Target, a nuclear transport factor 2 family protein from Sporichthya: MSMPAVLEDFFAAIEKRDVEAMSACFTEDATYATAVPLPALVGREAIVTMFGSLLGAVGSARFEIVGYTVDGDRVWTERIDHFTFGDRPVAIECMGVFELVEGDRIKAVRDYVDMNTWRERKGA

Starting minibinder: MEEILKKVTLEQVKAFAEFKKKPKPSAKKKKEFKKILKELAKKLRKILKEEYPDISKEDKKIFEKQLKENKIILEFFFDFIN

Co-folded model of the target and the binder:
């Protein structure tokens, strides 16, 4: 099954740093857990405000989709998330699950990532 | 209750976004950020008391949990970019 258009739009919005396009991808009450088991951000406006701030702090961002599986309204993604801090590239492997509403908008995201690896690659 | 929690989360995220605009963080800057979150939590508790004086003990526990969880999330994001 092909990747739902809303997820393609979300990944493109990240790379383009397009906060309005990003906002259109979420339900109003969406939740986003960026590193399970840490708590999730609650609400579309808070999610978009946070990502806008984080995207402003990096030189670039790109979510590379290595593979995915669509199971109804749930999409399981294997990603490599690429960032630059200044000119320095830093990437991290991530497994993310997206729960959609009628295949149209994101209602929940849970990202699984090894934060110790991130800290080592990001450095001091 | 759900609307209150979204408002609280947004206010704490806005504080992070505004503080992050400052020059490159340091150890002193992380302590300052934690202090700002503590002061904001005090303001949000005051607003809750004024606007919802009859709030149940159960709902107040949910509110306090949200404040704590958002602090954890925001400290994670602070460390992510630094």

All structures and outcomes below were predicted by a structural model and, though plausible, have not been checked by experiment.

## Candidate 1: L10I

L10I, in binder helix 1, was predicted to be deleterious. Isoleucine kept leucine's contact with target E45 and added A46, while binder K14 gained a salt bridge to E45. However, binder K6 and F77 lost their contacts with target G43 and L41, respectively, so the β-branched side chain may have shifted the helices. The starting sequence remained the working design.

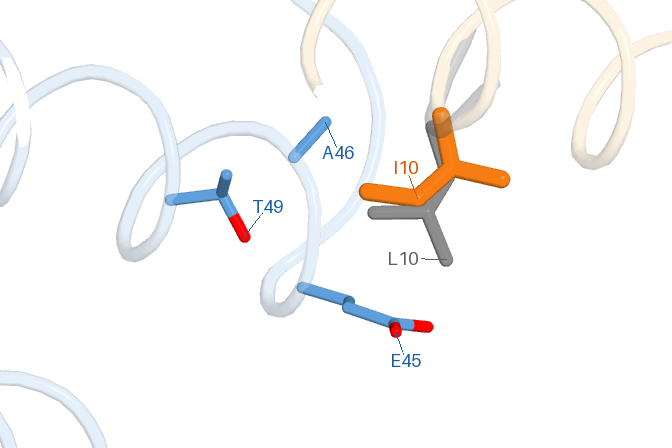
L10I beside target E45, A46 and T49, with the old side chain gray, the new one orange and target residues blue. The close-ups each come from a single predicted structure, whose polar contacts are dashed; the discussion ignores those that don't recur across predictions.

## Candidate 2: I72L

In helix 3, I72L was predicted to be neutral and was not kept. Isoleucine had rested against target P39, whereas leucine only grazed L38, an exchange with no evident cost.

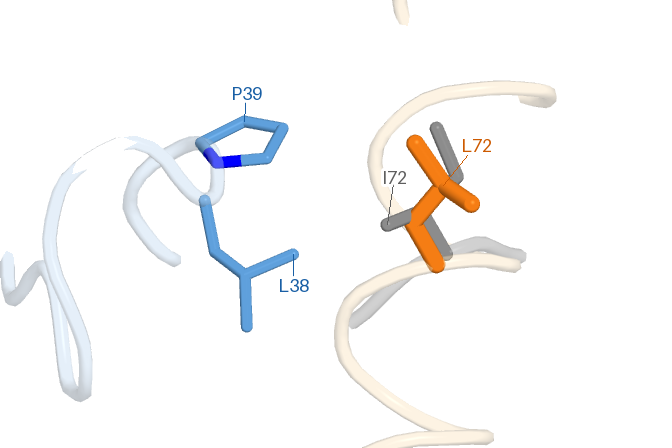
I72L with target L38 and P39.

## Candidate 3: Q66I

The prediction for Q66I, in helix 3, was deleterious. Glutamine had brushed target V42, and isoleucine found no lasting partner. Binder K6 and F77 again lost target G43 and L41, suggesting an indirect cost.

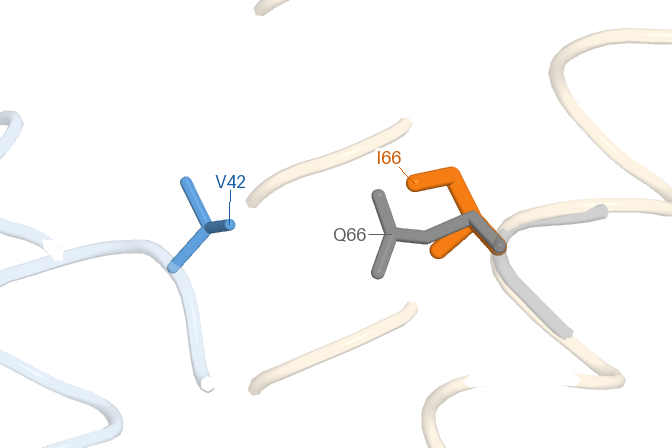
Q66I near target V42.

## Candidate 4: F16E, E69K, I72G

Together, F16E, E69K and I72G were predicted to be strongly deleterious. In helix 1, F16 had covered target M50, S53 and L54, while E69 and I72 in helix 3 had met target P39. The edited binder could not be placed reliably. A charge facing a nonpolar patch and a helix-weakening glycine were both plausible causes.

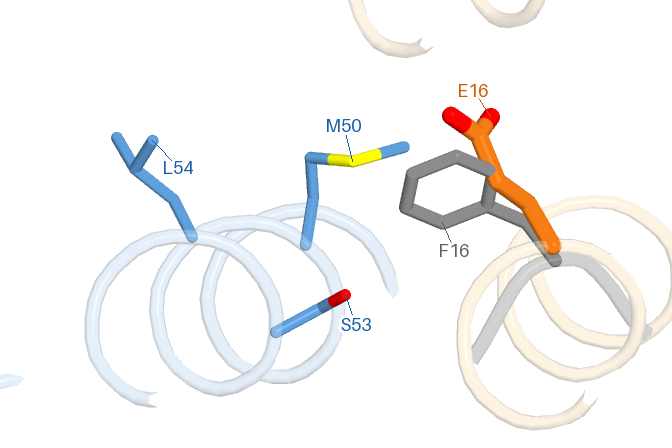
F16E with target M50, S53 and L54.

## Candidate 5: E2I

E2I, early in helix 1, came out neutral in the prediction and was set aside. It removed a negative charge near target D29 and left faint contacts with D29 and V42. That repulsion apparently mattered little.

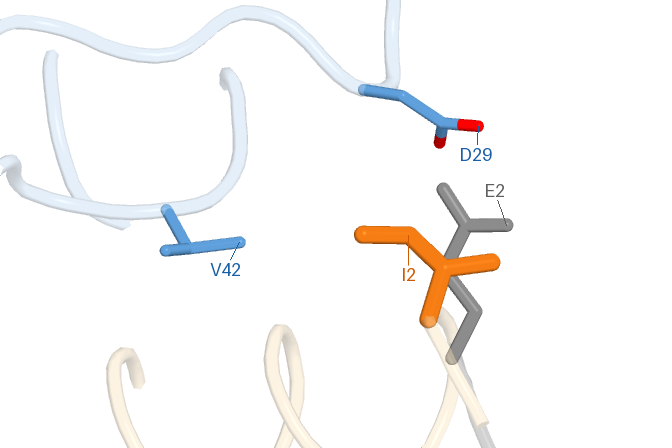
E2I near target D29 and V42.

## Candidate 6: K20M

K20M, in helix 1, was predicted to be beneficial and entered the working design. Lysine had skimmed target S53, G56 and A57, and methionine skimmed only S53. Elsewhere, binder L74 gained target M50 and binder F80 gained L54, while binder F77 lost L41 and L54. Removing a charge beside this nonpolar surface may have eased repacking, although methionine's own contacts did not explain the gain.

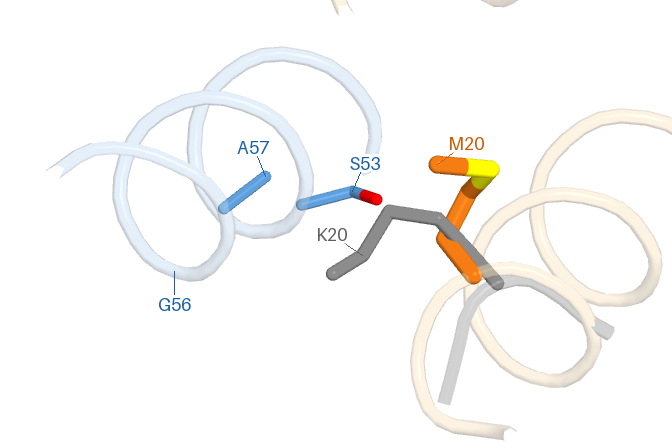
K20M with target S53, G56 and A57.

## Candidate 7: F76Y

The helix 3 edit F76Y was predicted to be neutral and was not adopted. Both rings lay against target T34, A35, L38 and M115, and the added hydroxyl brought no new interaction.

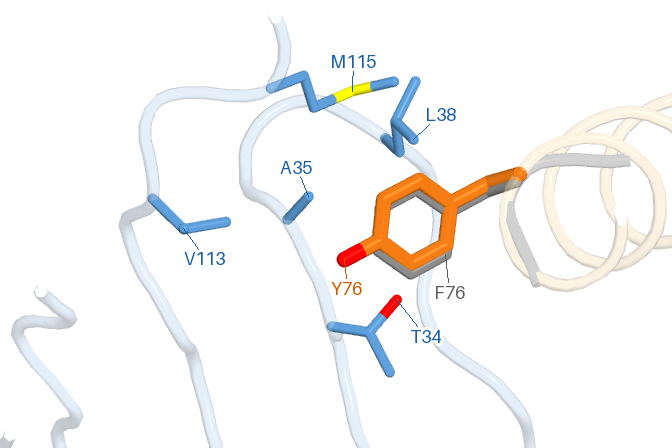
F76Y among target T34, A35, L38, V113 and M115.

## Candidate 8: A17E, E69Q, F76Q

A deleterious effect was predicted for A17E, E69Q and F76Q combined. Binder E17 reached target T49 more firmly than alanine had, and binder Q69 stayed on P39. Binder Q76 hydrogen-bonded to target T34 and retained L38 and M115, but lost A35. The new bond may not have repaid the loss of aromatic packing, though the edits were not separated.

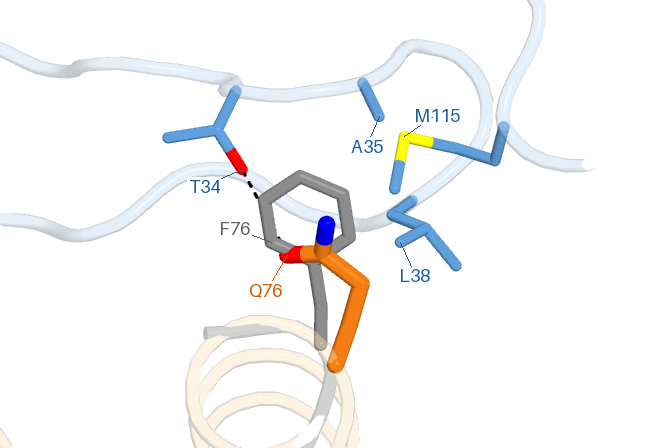
F76Q with target T34, A35, L38 and M115.

## Candidate 9: F77I

F77I, in helix 3, was predicted to be neutral, leaving the working design unchanged. Isoleucine preserved the contacts with target T34 and M50, suggesting that a nonpolar side chain sufficed here without a ring.

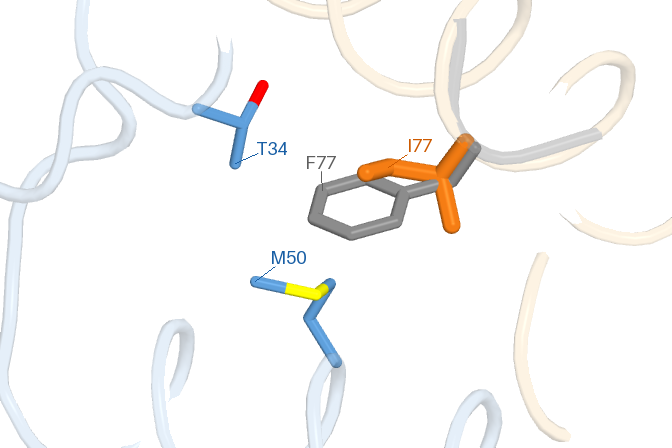
F77I beside target T34 and M50.

## Candidate 10: T9Q

In helix 1, T9Q was predicted to be beneficial and was carried forward. Threonine had only grazed target L41, V42 and A46. The longer glutamine lay against L41 and hydrogen-bonded to the backbone of A40 and V42. Loops often leave backbone groups free to pair with an amide, which probably explained the gain. Binder K14 also formed a salt bridge with target E45, while binder K6 lost its bridge to E28.

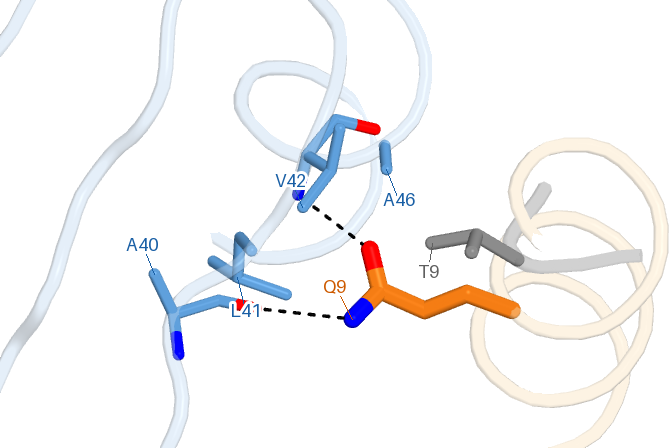
T9Q with target A40, L41, V42 and A46.

## Candidate 11: E69D

The predicted effect of E69D was neutral, and glutamate was retained. The shorter aspartate carried the same charge and still reached target P39.

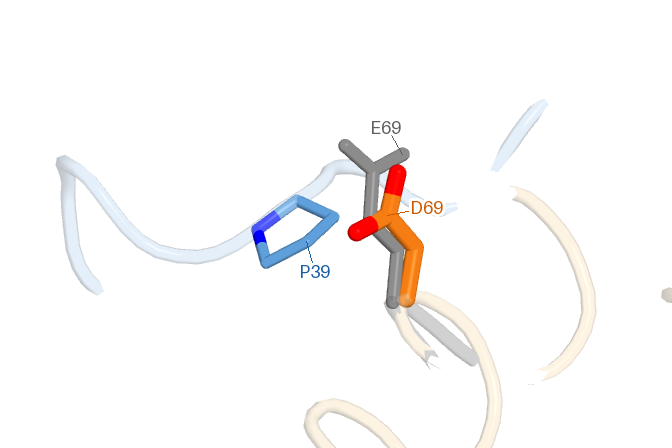
E69D beside target P39.

## Candidate 12: E69A, I73E, F77H

The helix 3 edits E69A, I73E and F77H were jointly predicted to be deleterious. Binder A69 still met target P39. Binder I73 had spanned target P39, A40 and L41, but glutamate touched L38 and P39 instead. Binder H77 gained target L54 and a hydrogen bond to T34, yet also gave up L41. Polar side chains probably suited this largely nonpolar loop poorly.

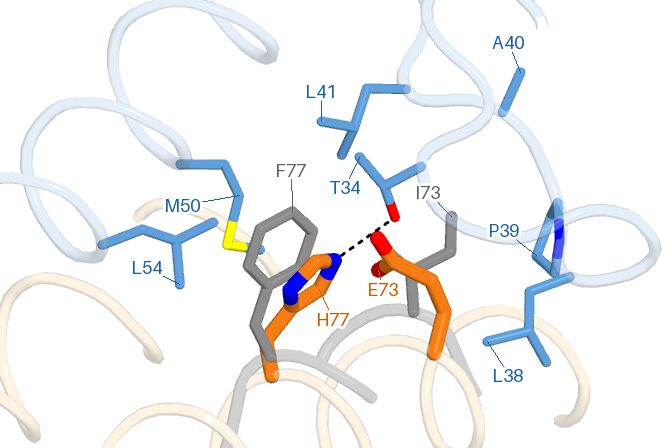
F77H and I73E with target T34, L38, P39, A40, L41, M50 and L54.

## Candidate 13: L10N, K14Y, F76V

Combining L10N, K14Y and F76V was predicted to be strongly deleterious. In helix 1, hydrogen bonds to target E45 replaced both the packing of L10 and the salt bridge of K14, with tyrosine also leaning on target E45 and T49. Binder V76 kept target L38 but lost T34, A35 and M115. An underfilled site was a likely contributor, although no single edit could be blamed.

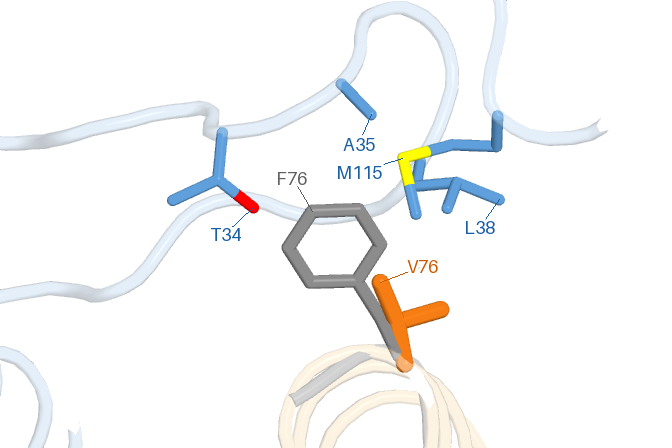
F76V with target T34, A35, L38 and M115.

## Candidate 14: A17H

A17H, in helix 1, was predicted to be neutral and was not kept. Alanine had scarcely reached target T49 and S53, whereas histidine rested on T49 and hydrogen-bonded to S53. Such a bond may gain little when it merely replaces bonds to water.

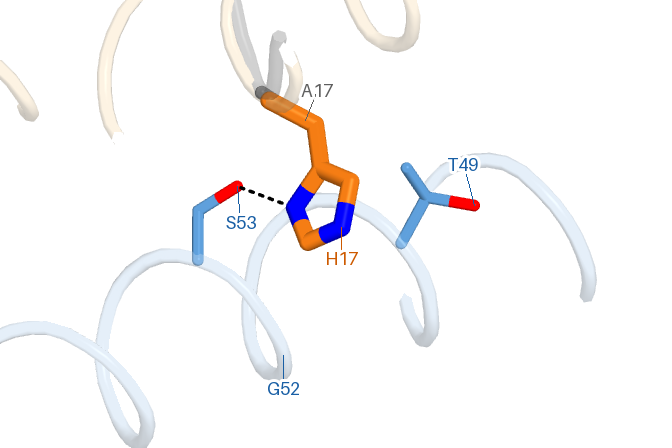
A17H near target T49, G52 and S53.

## Candidate 15: F80N

Near the end of helix 3, F80N was predicted to be deleterious. Phenylalanine had contacted target L54, F83 and W118, while asparagine touched and hydrogen-bonded to W118 alone. Binder I72 and F76 also lost contacts, suggesting that the large ring helped seat the helix.

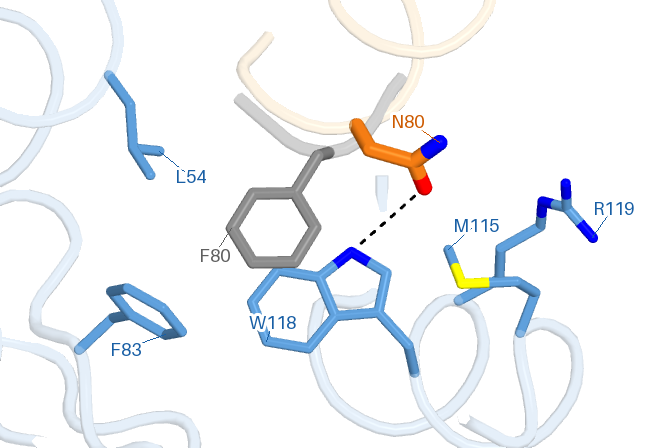
F80N among target L54, F83, M115, W118 and R119.

## Candidate 16: I72L

On the updated working design, I72L was again predicted to be neutral and was left out. Leucine held target L38 but released P39, so the exact nonpolar shape seemed unimportant.

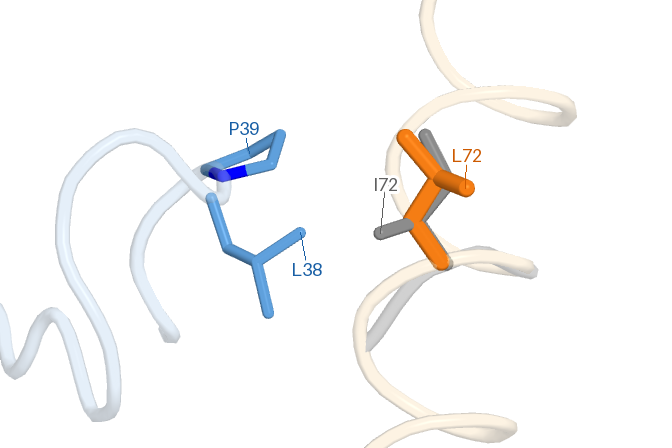
I72L beside target L38 and P39.

## Candidate 17: E69Q

E69Q alone gave a neutral prediction and was not retained. The contact with target P39 survived without the charge. By inference, the cost in candidate 8 more likely came from A17E, F76Q or both.

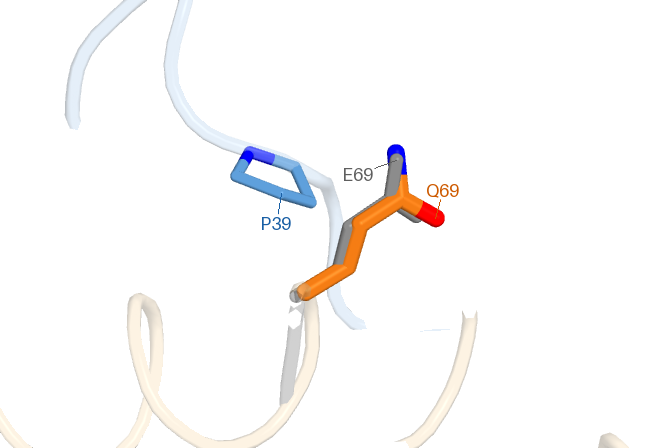
E69Q next to target P39.

## Candidate 18: V13Y, M20Y, L74F

V13Y, M20Y and L74F were predicted to be strongly deleterious as a set. Binder Y13 added target L41 and A46 to valine's T49 and M50. Binder F74 pressed more closely on M50, and binder Y20 had no stable partner. Meanwhile, binder Q9 lost its hydrogen bonds to the target backbone and its contact with L41, perhaps crowded out by the added bulk.

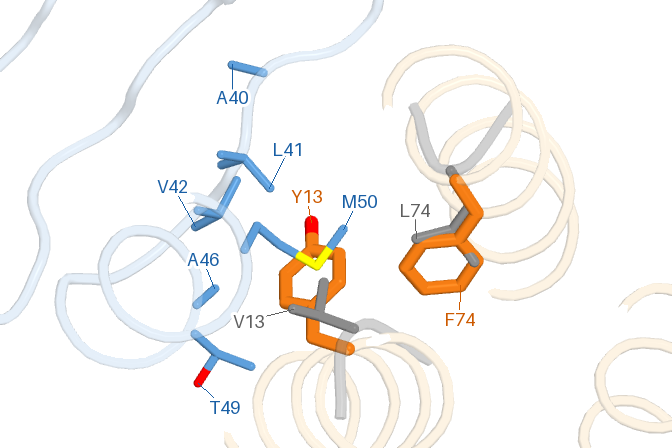
V13Y and L74F with target A40, L41, V42, A46, T49 and M50.

## Candidate 19: K6R, K24I, D79E

The combination of K6R, K24I and D79E was predicted to be beneficial, and all three were kept. In helix 1, lysine had only brushed target E28, V42 and G43. Arginine formed a salt bridge with E28, hydrogen-bonded to its backbone and lay against V42. In helix 3, the longer E79 turned a faint contact with target R119 into packing and a salt bridge. Binder loop position 24 had no lasting target contact before or after. The new charge pairs probably helped, but no edit was tested alone.

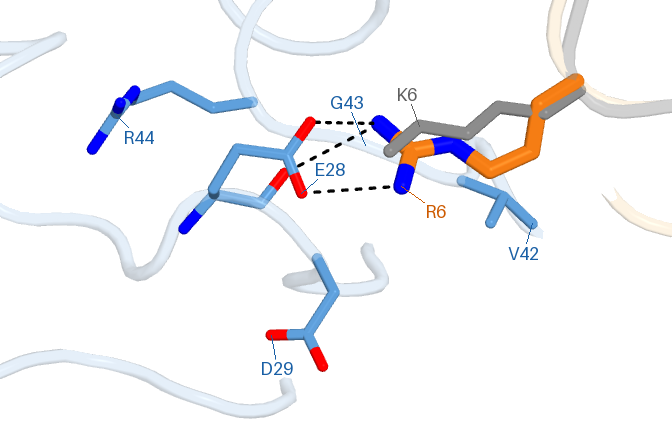
K6R with target E28, D29, V42, G43 and R44.

## The final design

Candidate 19 was the best overall and was predicted to be far better than the start. It carried K6R, T9Q, K20M, K24I and D79E.

Final sequence: MEEILRKVQLEQVKAFAEFMKKPIPSAKKKKEFKKILKELAKKLRKILKEEYPDISKEDKKIFEKQLKENKIILEFFFEFIN

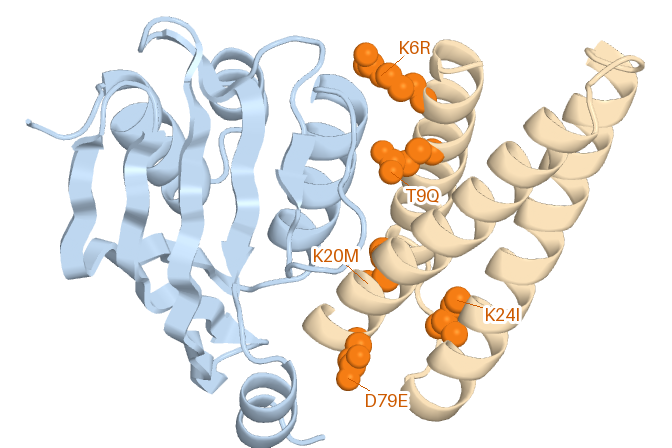
The final complex, with the target pale blue, the binder pale orange and side chains that differ from the start as orange spheres.

## What the target wants from a binder

The predictions favored a nonpolar face on binder helix 3. It needed large rings at position 76, against target T34, A35, L38 and M115, and at position 80, against L54, F83 and W118. Hydrophobic residues at 73 and 77 covered the target's P39–L41 loop and M50. On helix 1, L10, V13 and F16 lined the target helix from E45 to M50, and methionine was preferred to lysine at 20.

Around this core, the favored polar residues were Q9, reaching the backbone of target A40 and V42, and probably R6 and E79, opposite target E28 and R119. Binder position 69 tolerated aspartate or glutamine, 72 leucine, 76 tyrosine and 77 isoleucine.

The predictions disfavored asparagine at 80 and isoleucine at 10 or 66. On the less certain evidence of combined edits, they also argued against small or polar replacements in the nonpolar core, even those that added a hydrogen bond, and against bulky rings that could displace binder Q9.